Designing a minibinder against a Fur family ferric uptake transcriptional regulator from Enteractinococcus

Target sequence: MSQTGHIINWPSRIRATGLRSTRQRVATLESLAGRPHATADELLNQVRHALPAITIQSIYTVVQSLVDVGLVRKLEFGPTAARFEIQHFDNHHHVHCRLCGRIEDVACQHGSAPCMTPVETHGMVIDTADVVYHGTCTDCLDALDAPDGDTHVSV

Starting binder, the first parent sequence: SELERRLRELRERLREWLAKIKGPYEPLEEELTVKVMGVELRVRQRIPSRPVLPGFVELAVELRYRGETKRYIIESAKEDMPEIIAKLVREALQ

Computed backbone of the complex, before any changes:
Amino acid sequence: MSQTGHIINWPSRIRATGLRSTRQRVATLESLAGRPHATADELLNQVRHALPAITIQSIYTVVQSLVDVGLVRKLEFGPTAARFEIQHFDNHHHVHCRLCGRIEDVACQHGSAPCMTPVETHGMVIDTADVVYHGTCTDCLDALDAPDGDTHVSV
Amino acid sequence: SELERRLRELRERLREWLAKIKGPYEPLEEELTVKVMGVELRVRQRIPSRPVLPGFVELAVELRYRGETKRYIIESAKEDMPEIIAKLVREALQ
Repeated sequence: MSQTGHIINWPSRIRATGLRSTRQRVATLESLAGRPHATADELLNQVRHALPAITIQSIYTVVQSLVDVGLVRKLEFGPTAARFEIQHFDNHHHVHCRLCGRIEDVACQHGSAPCMTPVETHGMVIDTADVVYHGTCTDCLDALDAPDGDTHVSV
Repeated sequence: SELERRLRELRERLREWLAKIKGPYEPLEEELTVKVMGVELRVRQRIPSRPVLPGFVELAVELRYRGETKRYIIESAKEDMPEIIAKLVREALQ
């Protein structure tokens, strides 16, 4: 089976937001398109394949500029480092393991924003709903049921 | 060069074909088939699976050269498509 490449004109999308289309911004978006839910450190490692000299400071600056214009979403699910993904406007949501931090995407049942409408809007026009389901993954549940003397749980 | 002349002709043919596209969700049934220095190029419009920016369309592009087939899904403004596709043809010849 032949592979099909996907080409997104990231420079054009960046310019449509009013930002200049820099190599750093394009490489960051390409990296996130291939590996969602990346931390800044993970982005740094991935983007360095294309831009070996890029610094972590540049990654933070670039990512924040992309979040500010709505091309990237910032995900904060607790005390760990923020994660990032491309804004696809598909209104997908997330499941999150409280114990290990594993994140997976969950499709929006309705396919359009907002996926759920509150009964009480408090006079606001609601344009999006972000849902995160917190729980415990099977691997962590199995670890909790480990034989006696289990001292591997980190605090 | 002769390659650059052929690629300019390809871009013009692409602009003419792209002008027939009425919108991103109104697929053009006509495909474009062109051969450039042994590269067989097929281009067709797809309906996007996700919302697109105004003026953006989605194309399926197939290139065949020396028995190798490469396929692409391209999301871009129509005006940028000729150069994107010409670049793919140039890369296939290298």

All structures and changes in binding described here are predictions, not measurements.

Mutant 1. In the predictions, I to T at position 73 with E to D at position 75 severely compromises binding. In the parent sequence, both lie on binder strand 4, whose backbone hydrogen-bonds to target G5, I7 and N9. Binder I73 also rests against target T4 and H6, while binder E75 forms a salt bridge with target R13. The mutant has no reliable placement on the target. Threonine is more polar and aspartate has less reach, so either could be responsible.

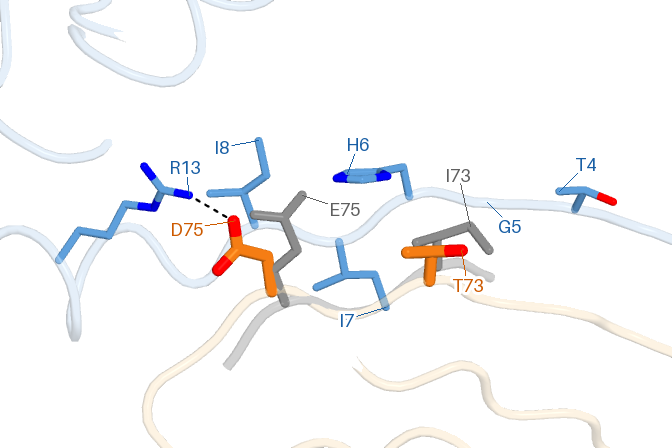
I to T at position 73 and E to D at position 75 near target T4, H6 and R13, with old side chains gray, new ones orange and target residues blue. In every panel, a dashed line is a polar contact in that particular model; the text goes by what most predictions agree on, which may be fewer bonds.

Mutant 2. R to N at position 50 with I to S at position 84 is predicted to hurt binding. Binder R50 reaches from a loop to hydrogen-bond with target H88, whereas binder I84 only grazes target I7 and N9. Again the complex cannot be modelled with confidence. Asparagine may be too short, or serine may weaken binder helix 2.

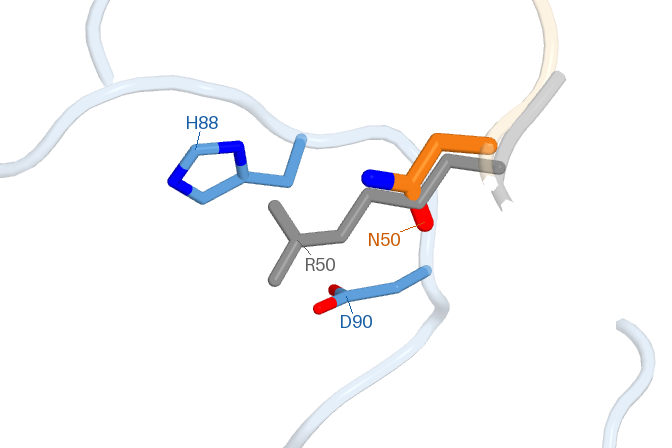
R to N at position 50, with target H88 and D90.

Mutant 3. Comparing Y to F at position 72 plus D to N at position 80 with the parent sequence, predicted binding strongly favors the parent. Binder Y72 lies against target G5 and I7, and binder D80 hydrogen-bonds to target N9. The mutations remove only a hydroxyl and a charge, yet no dependable binding arrangement emerges.

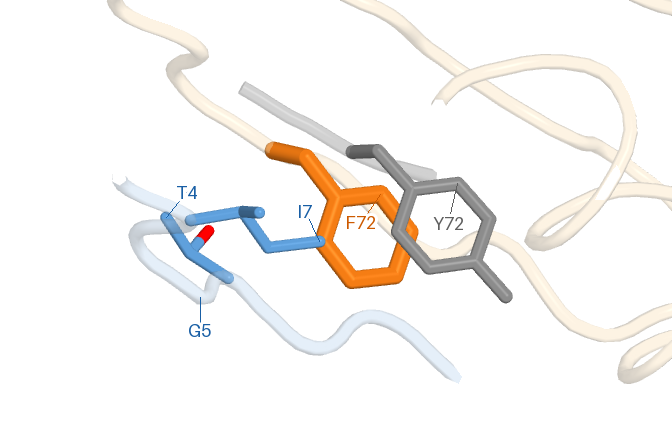
Y to F at position 72, with target T4, G5 and I7.

Mutant 4. As modelled, I to T at position 73 with E to Y at position 75 greatly weakens binding. Tyrosine cannot replace the salt bridge to target R13, and the binder's placement is uncertain. Since threonine recurs from mutant 1, the two positions cannot be judged separately.

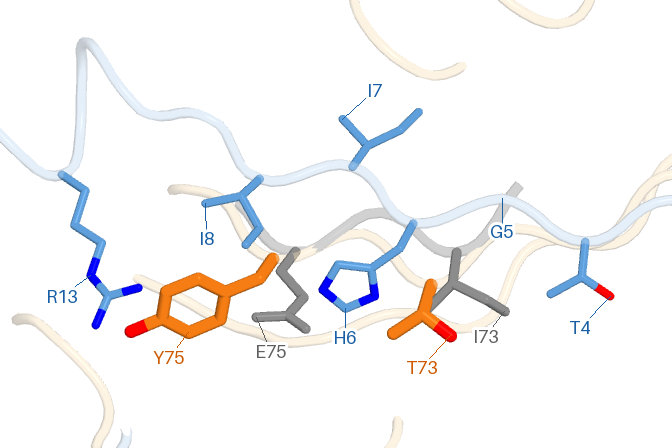
I to T at position 73 and E to Y at position 75, with target T4, H6 and R13.

Mutant 5. S to E at position 49 with L to M at position 53 is computed to help binding. Neither residue at binder position 49 makes lasting contact with the target. At position 53, leucine touches only target R13, whereas methionine also reaches target L71. Its longer, flexible chain probably explains the gain, although it is not tested alone. This mutant becomes the parent sequence.

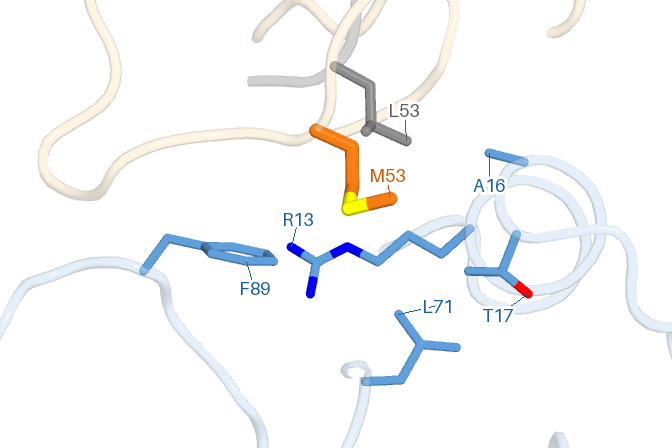
L to M at position 53, with target R13, A16, L71 and F89.

Mutant 6. Between the parent sequence and a mutant with P to Y at position 51, I to V at position 73 and E to K at position 75, the parent has a large predicted advantage. Binder P51 sits against target F89 in the parent, but the mutant's contacts cannot be assigned reliably. Lysine would bring a positive charge near target R13, though a bulkier loop or the smaller valine could also contribute.

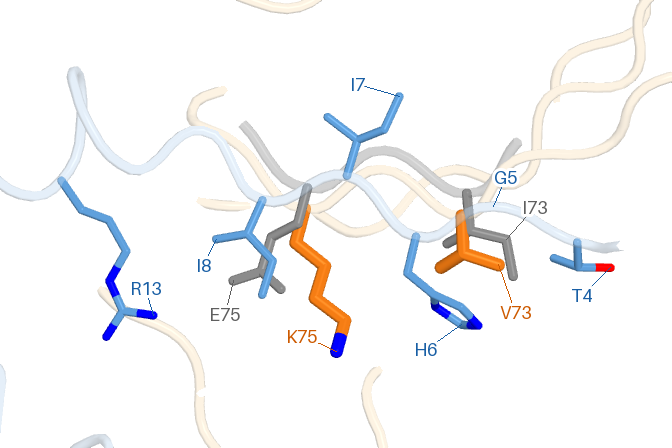
I to V at position 73 and E to K at position 75, with target T4, H6 and R13.

Mutant 7. In the model, P to N at position 51 with Y to F at position 72 appears to compromise binding. Binder F72 keeps the contacts with target G5 and I7, and binder N51 stays against target F89 while adding a hydrogen bond to its backbone. The contacts therefore do not explain the loss. Perhaps proline's rigidity or tyrosine's hydroxyl helps hold the binder in shape.

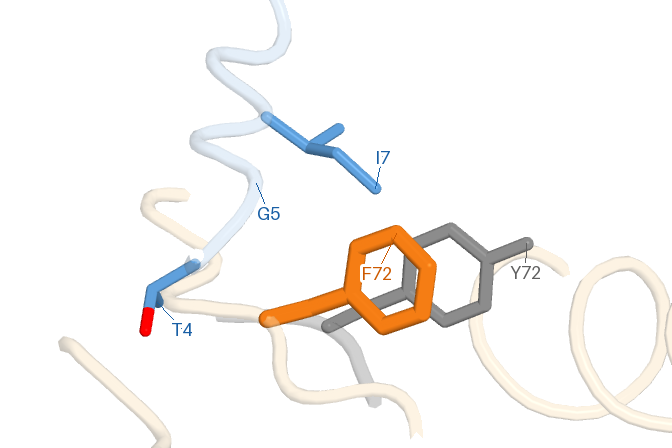
Y to F at position 72, with target T4, G5 and I7.

Mutant 8. Y to E at position 25 with F to E at position 56 helps binding, according to the prediction. Binder position 25 has no persistent target contact before or after. On binder strand 3, position 56 trades its packing against target S12 and R13 for a salt bridge to R13, while binder D80 loses a hydrogen bond to target S12. The new charge pair may help, but the distant mutation could matter too. Both pass into the parent sequence.

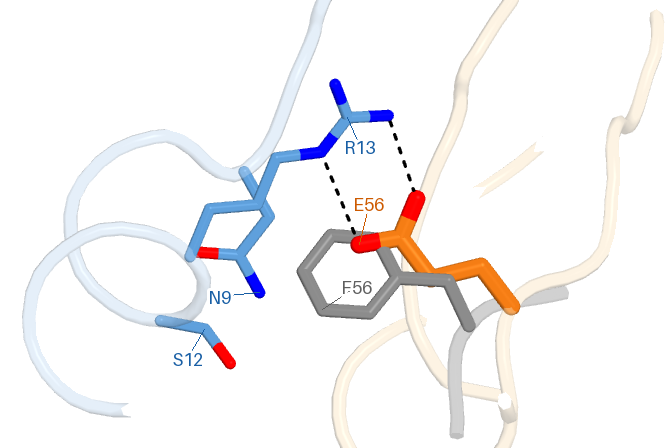
F to E at position 56, with target N9, S12 and R13.

Mutant 9. Set against the parent sequence, L to V at position 41, E to F at position 56 and I to V at position 84 give the mutant the predicted advantage. Binder V41 makes no stable target contact, and V84 only brushes target N9. The restored binder F56 gives up the salt bridge and covers target S12, R13 and A16. Binder M53 regains target L71, and binder D80 exchanges its hydrogen bond to target N9 for one to S12 and a salt bridge to R15. Opposite mutations at position 56 have now both accompanied gains, so the accompanying mutations probably matter. All three are carried forward.

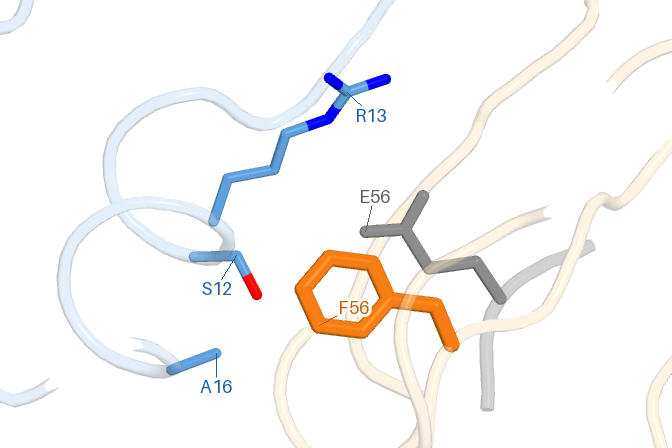
E to F at position 56, with target S12, R13 and A16.

Mutant 10. By computation, M to A at position 53 with L to I at position 88 sharply reduces binding. Binder M53 spans target R13, A16, L71 and F89, whereas alanine scarcely reaches R13. Binder I88 largely withdraws from target I7, perhaps because isoleucine branches closer to the backbone. Binder F56 also loses target A16, and binder Y72 loses target G5. Reduced packing across both areas is the likely cause.

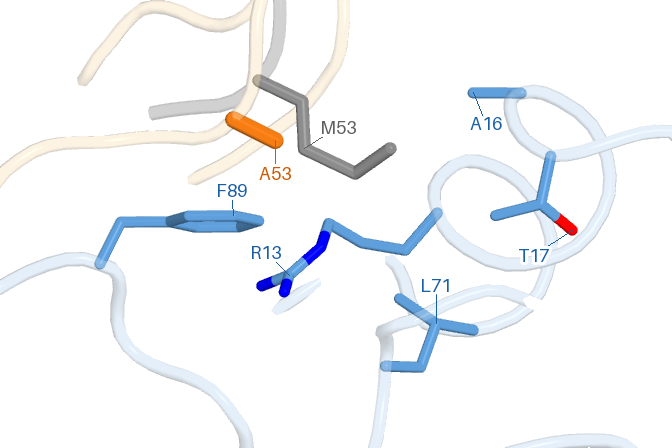
M to A at position 53, with target R13, A16, L71 and F89.

Mutant 11. R to I at position 50 with P to S at position 51 is expected to hurt binding. In the current parent, binder R50 has both a hydrogen bond to target H88 and a salt bridge to target D90. Isoleucine touches both residues but can form neither bond. Binder S51 keeps target F89 but loses proline's contact with D90. Nonpolar contact seems a poor substitute for arginine's polar bonds, though the loop may also loosen.

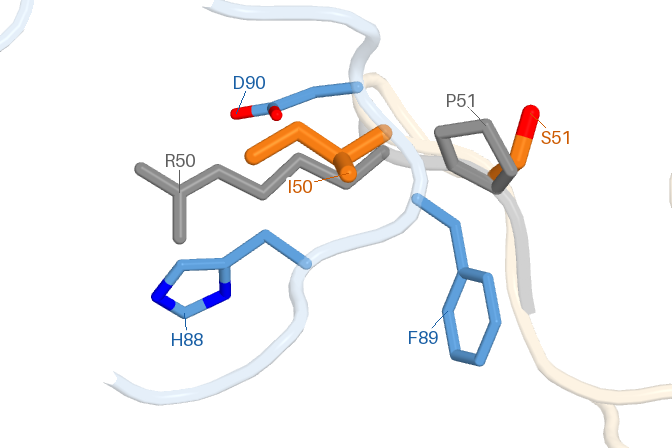
R to I at position 50 and P to S at position 51, with target H88, F89 and D90.

Mutant 12. For R to K at position 50 with E to K at position 75, the predicted advantage goes to the parent sequence. Binder K50 preserves the salt bridge to target D90 but loses target H88. Binder K75 keeps its backbone hydrogen bonds and touches target I8, but has no salt bridge to target R13. Strand pairing alone appears not to make up for these side-chain losses.

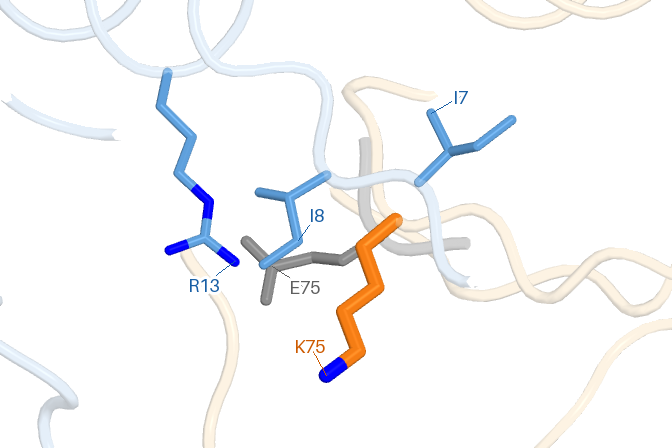
E to K at position 75, with target I7, I8 and R13.

Mutant 13. In the predictions, M to L at position 53 with S to T at position 76 greatly compromises binding. Binder T76 retains serine's hydrogen bond and contact with target N9. Binder L53 keeps only target R13, losing A16, L71 and F89. Together with mutants 5 and 10, this suggests that methionine's reach matters, although threonine may have a cost of its own.

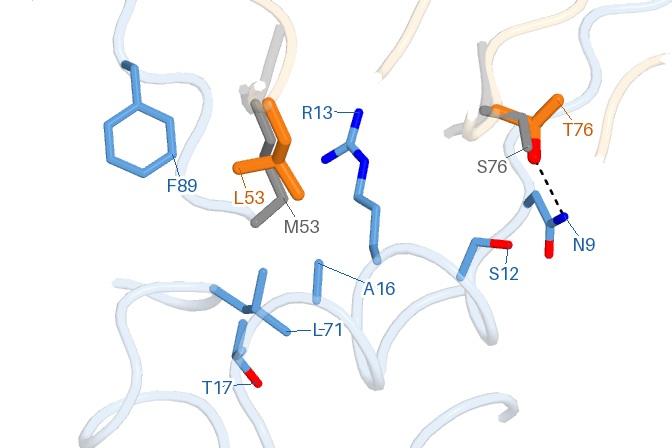
M to L at position 53 and S to T at position 76, with target N9, R13, A16, L71 and F89.

Mutant 14. A to N at position 77 with L to I at position 88 hurts computed binding. The backbone of binder A77 hydrogen-bonds to target S12, whereas asparagine only skims target N9 and S12. Binder I88 again pulls back from target I7. Binder M53 loses target L71 and binder F56 loses target A16, suggesting a looser fit overall.

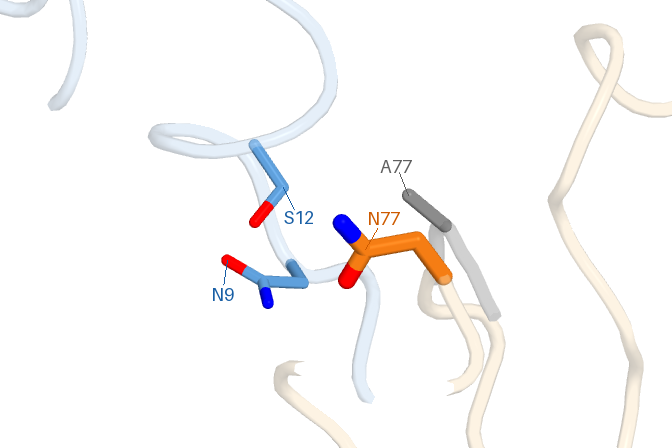
A to N at position 77, with target N9 and S12.

Mutant 15. With F to I at position 56, Y to L at position 72 and D to E at position 80, predicted binding favors the parent sequence. Binder I56 loses target R13, while binder L72 keeps target G5 and I7. Binder E80 retains aspartate's bonds and adds one to target N9. However, binder R50 loses its salt bridge to target D90, and binder M53 moves off target R13 and L71 while gaining T17. These losses may outweigh the extra hydrogen bond.

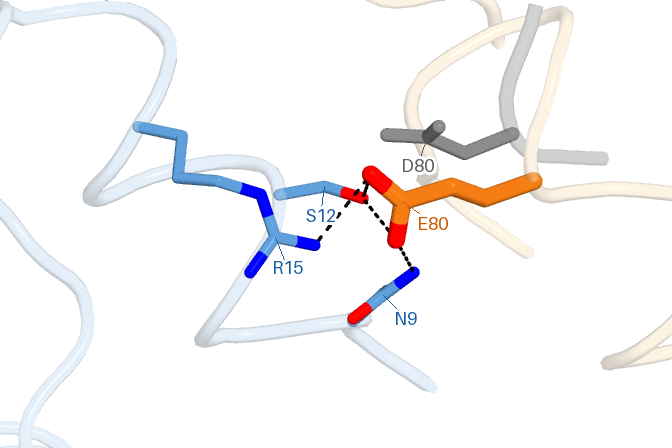
D to E at position 80, with target N9, S12 and R15.

Mutant 16. As modelled, R to H at position 50 with D to Q at position 80 severely weakens binding. Binder H50 still touches target H88, but without a hydrogen bond, and its salt bridge to target D90 becomes an ordinary hydrogen bond. Binder Q80 hydrogen-bonds to target N9, S12 and R15 but lacks the charge to pair with R15. The loss of both salt bridges probably accounts for much of the drop.

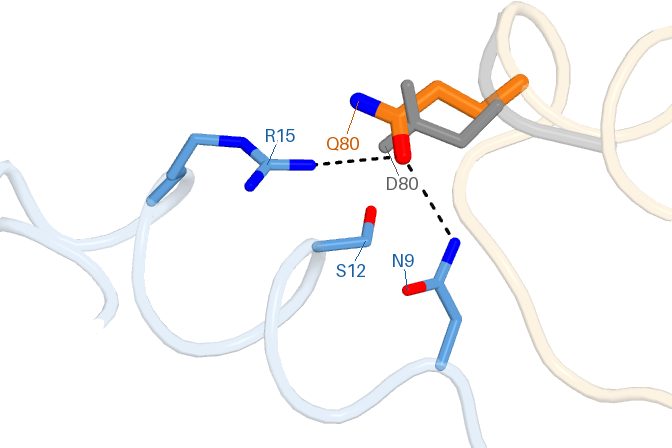
D to Q at position 80, with target N9, S12 and R15.

The best design is mutant 9, which has a confidently modelled interface and is predicted to bind far better than the starting binder. Its net mutations are Y to E at position 25, L to V at position 41, S to E at position 49, L to M at position 53 and I to V at position 84.

Final binder sequence: SELERRLRELRERLREWLAKIKGPEEPLEEELTVKVMGVEVRVRQRIPERPVMPGFVELAVELRYRGETKRYIIESAKEDMPEVIAKLVREALQ

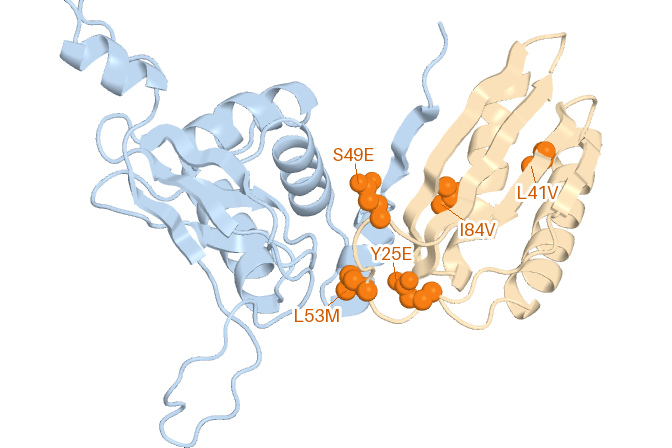
The final complex, with the target pale blue, the binder pale orange and side chains that differ from the start as orange spheres.

For this target, the predictions favor a binder strand, positions 71 to 77, paired through its backbone with target G5, I7 and N9. Binder Y72, I73, I74 and L88 supply packing around target T4 to I7, while binder S76 and the A77 backbone hydrogen-bond to target N9 and S12. Position 53 favors a long, flexible, nonpolar side chain that reaches target R13, A16, L71 and F89, with proline at position 51 also against F89. Position 56 is less settled, since both phenylalanine and glutamate occur in improved mutants.

The predictions also favor three charge pairs: binder R50 with target D90, binder E75 with target R13, and binder D80 with target R15. They argue against neutralizing or reversing these charges, shortening position 53, or placing isoleucine at position 88, and even conservative replacements in the charge pairs appear only in losing mutants. Because every mutant combines mutations, each of these preferences remains an inference.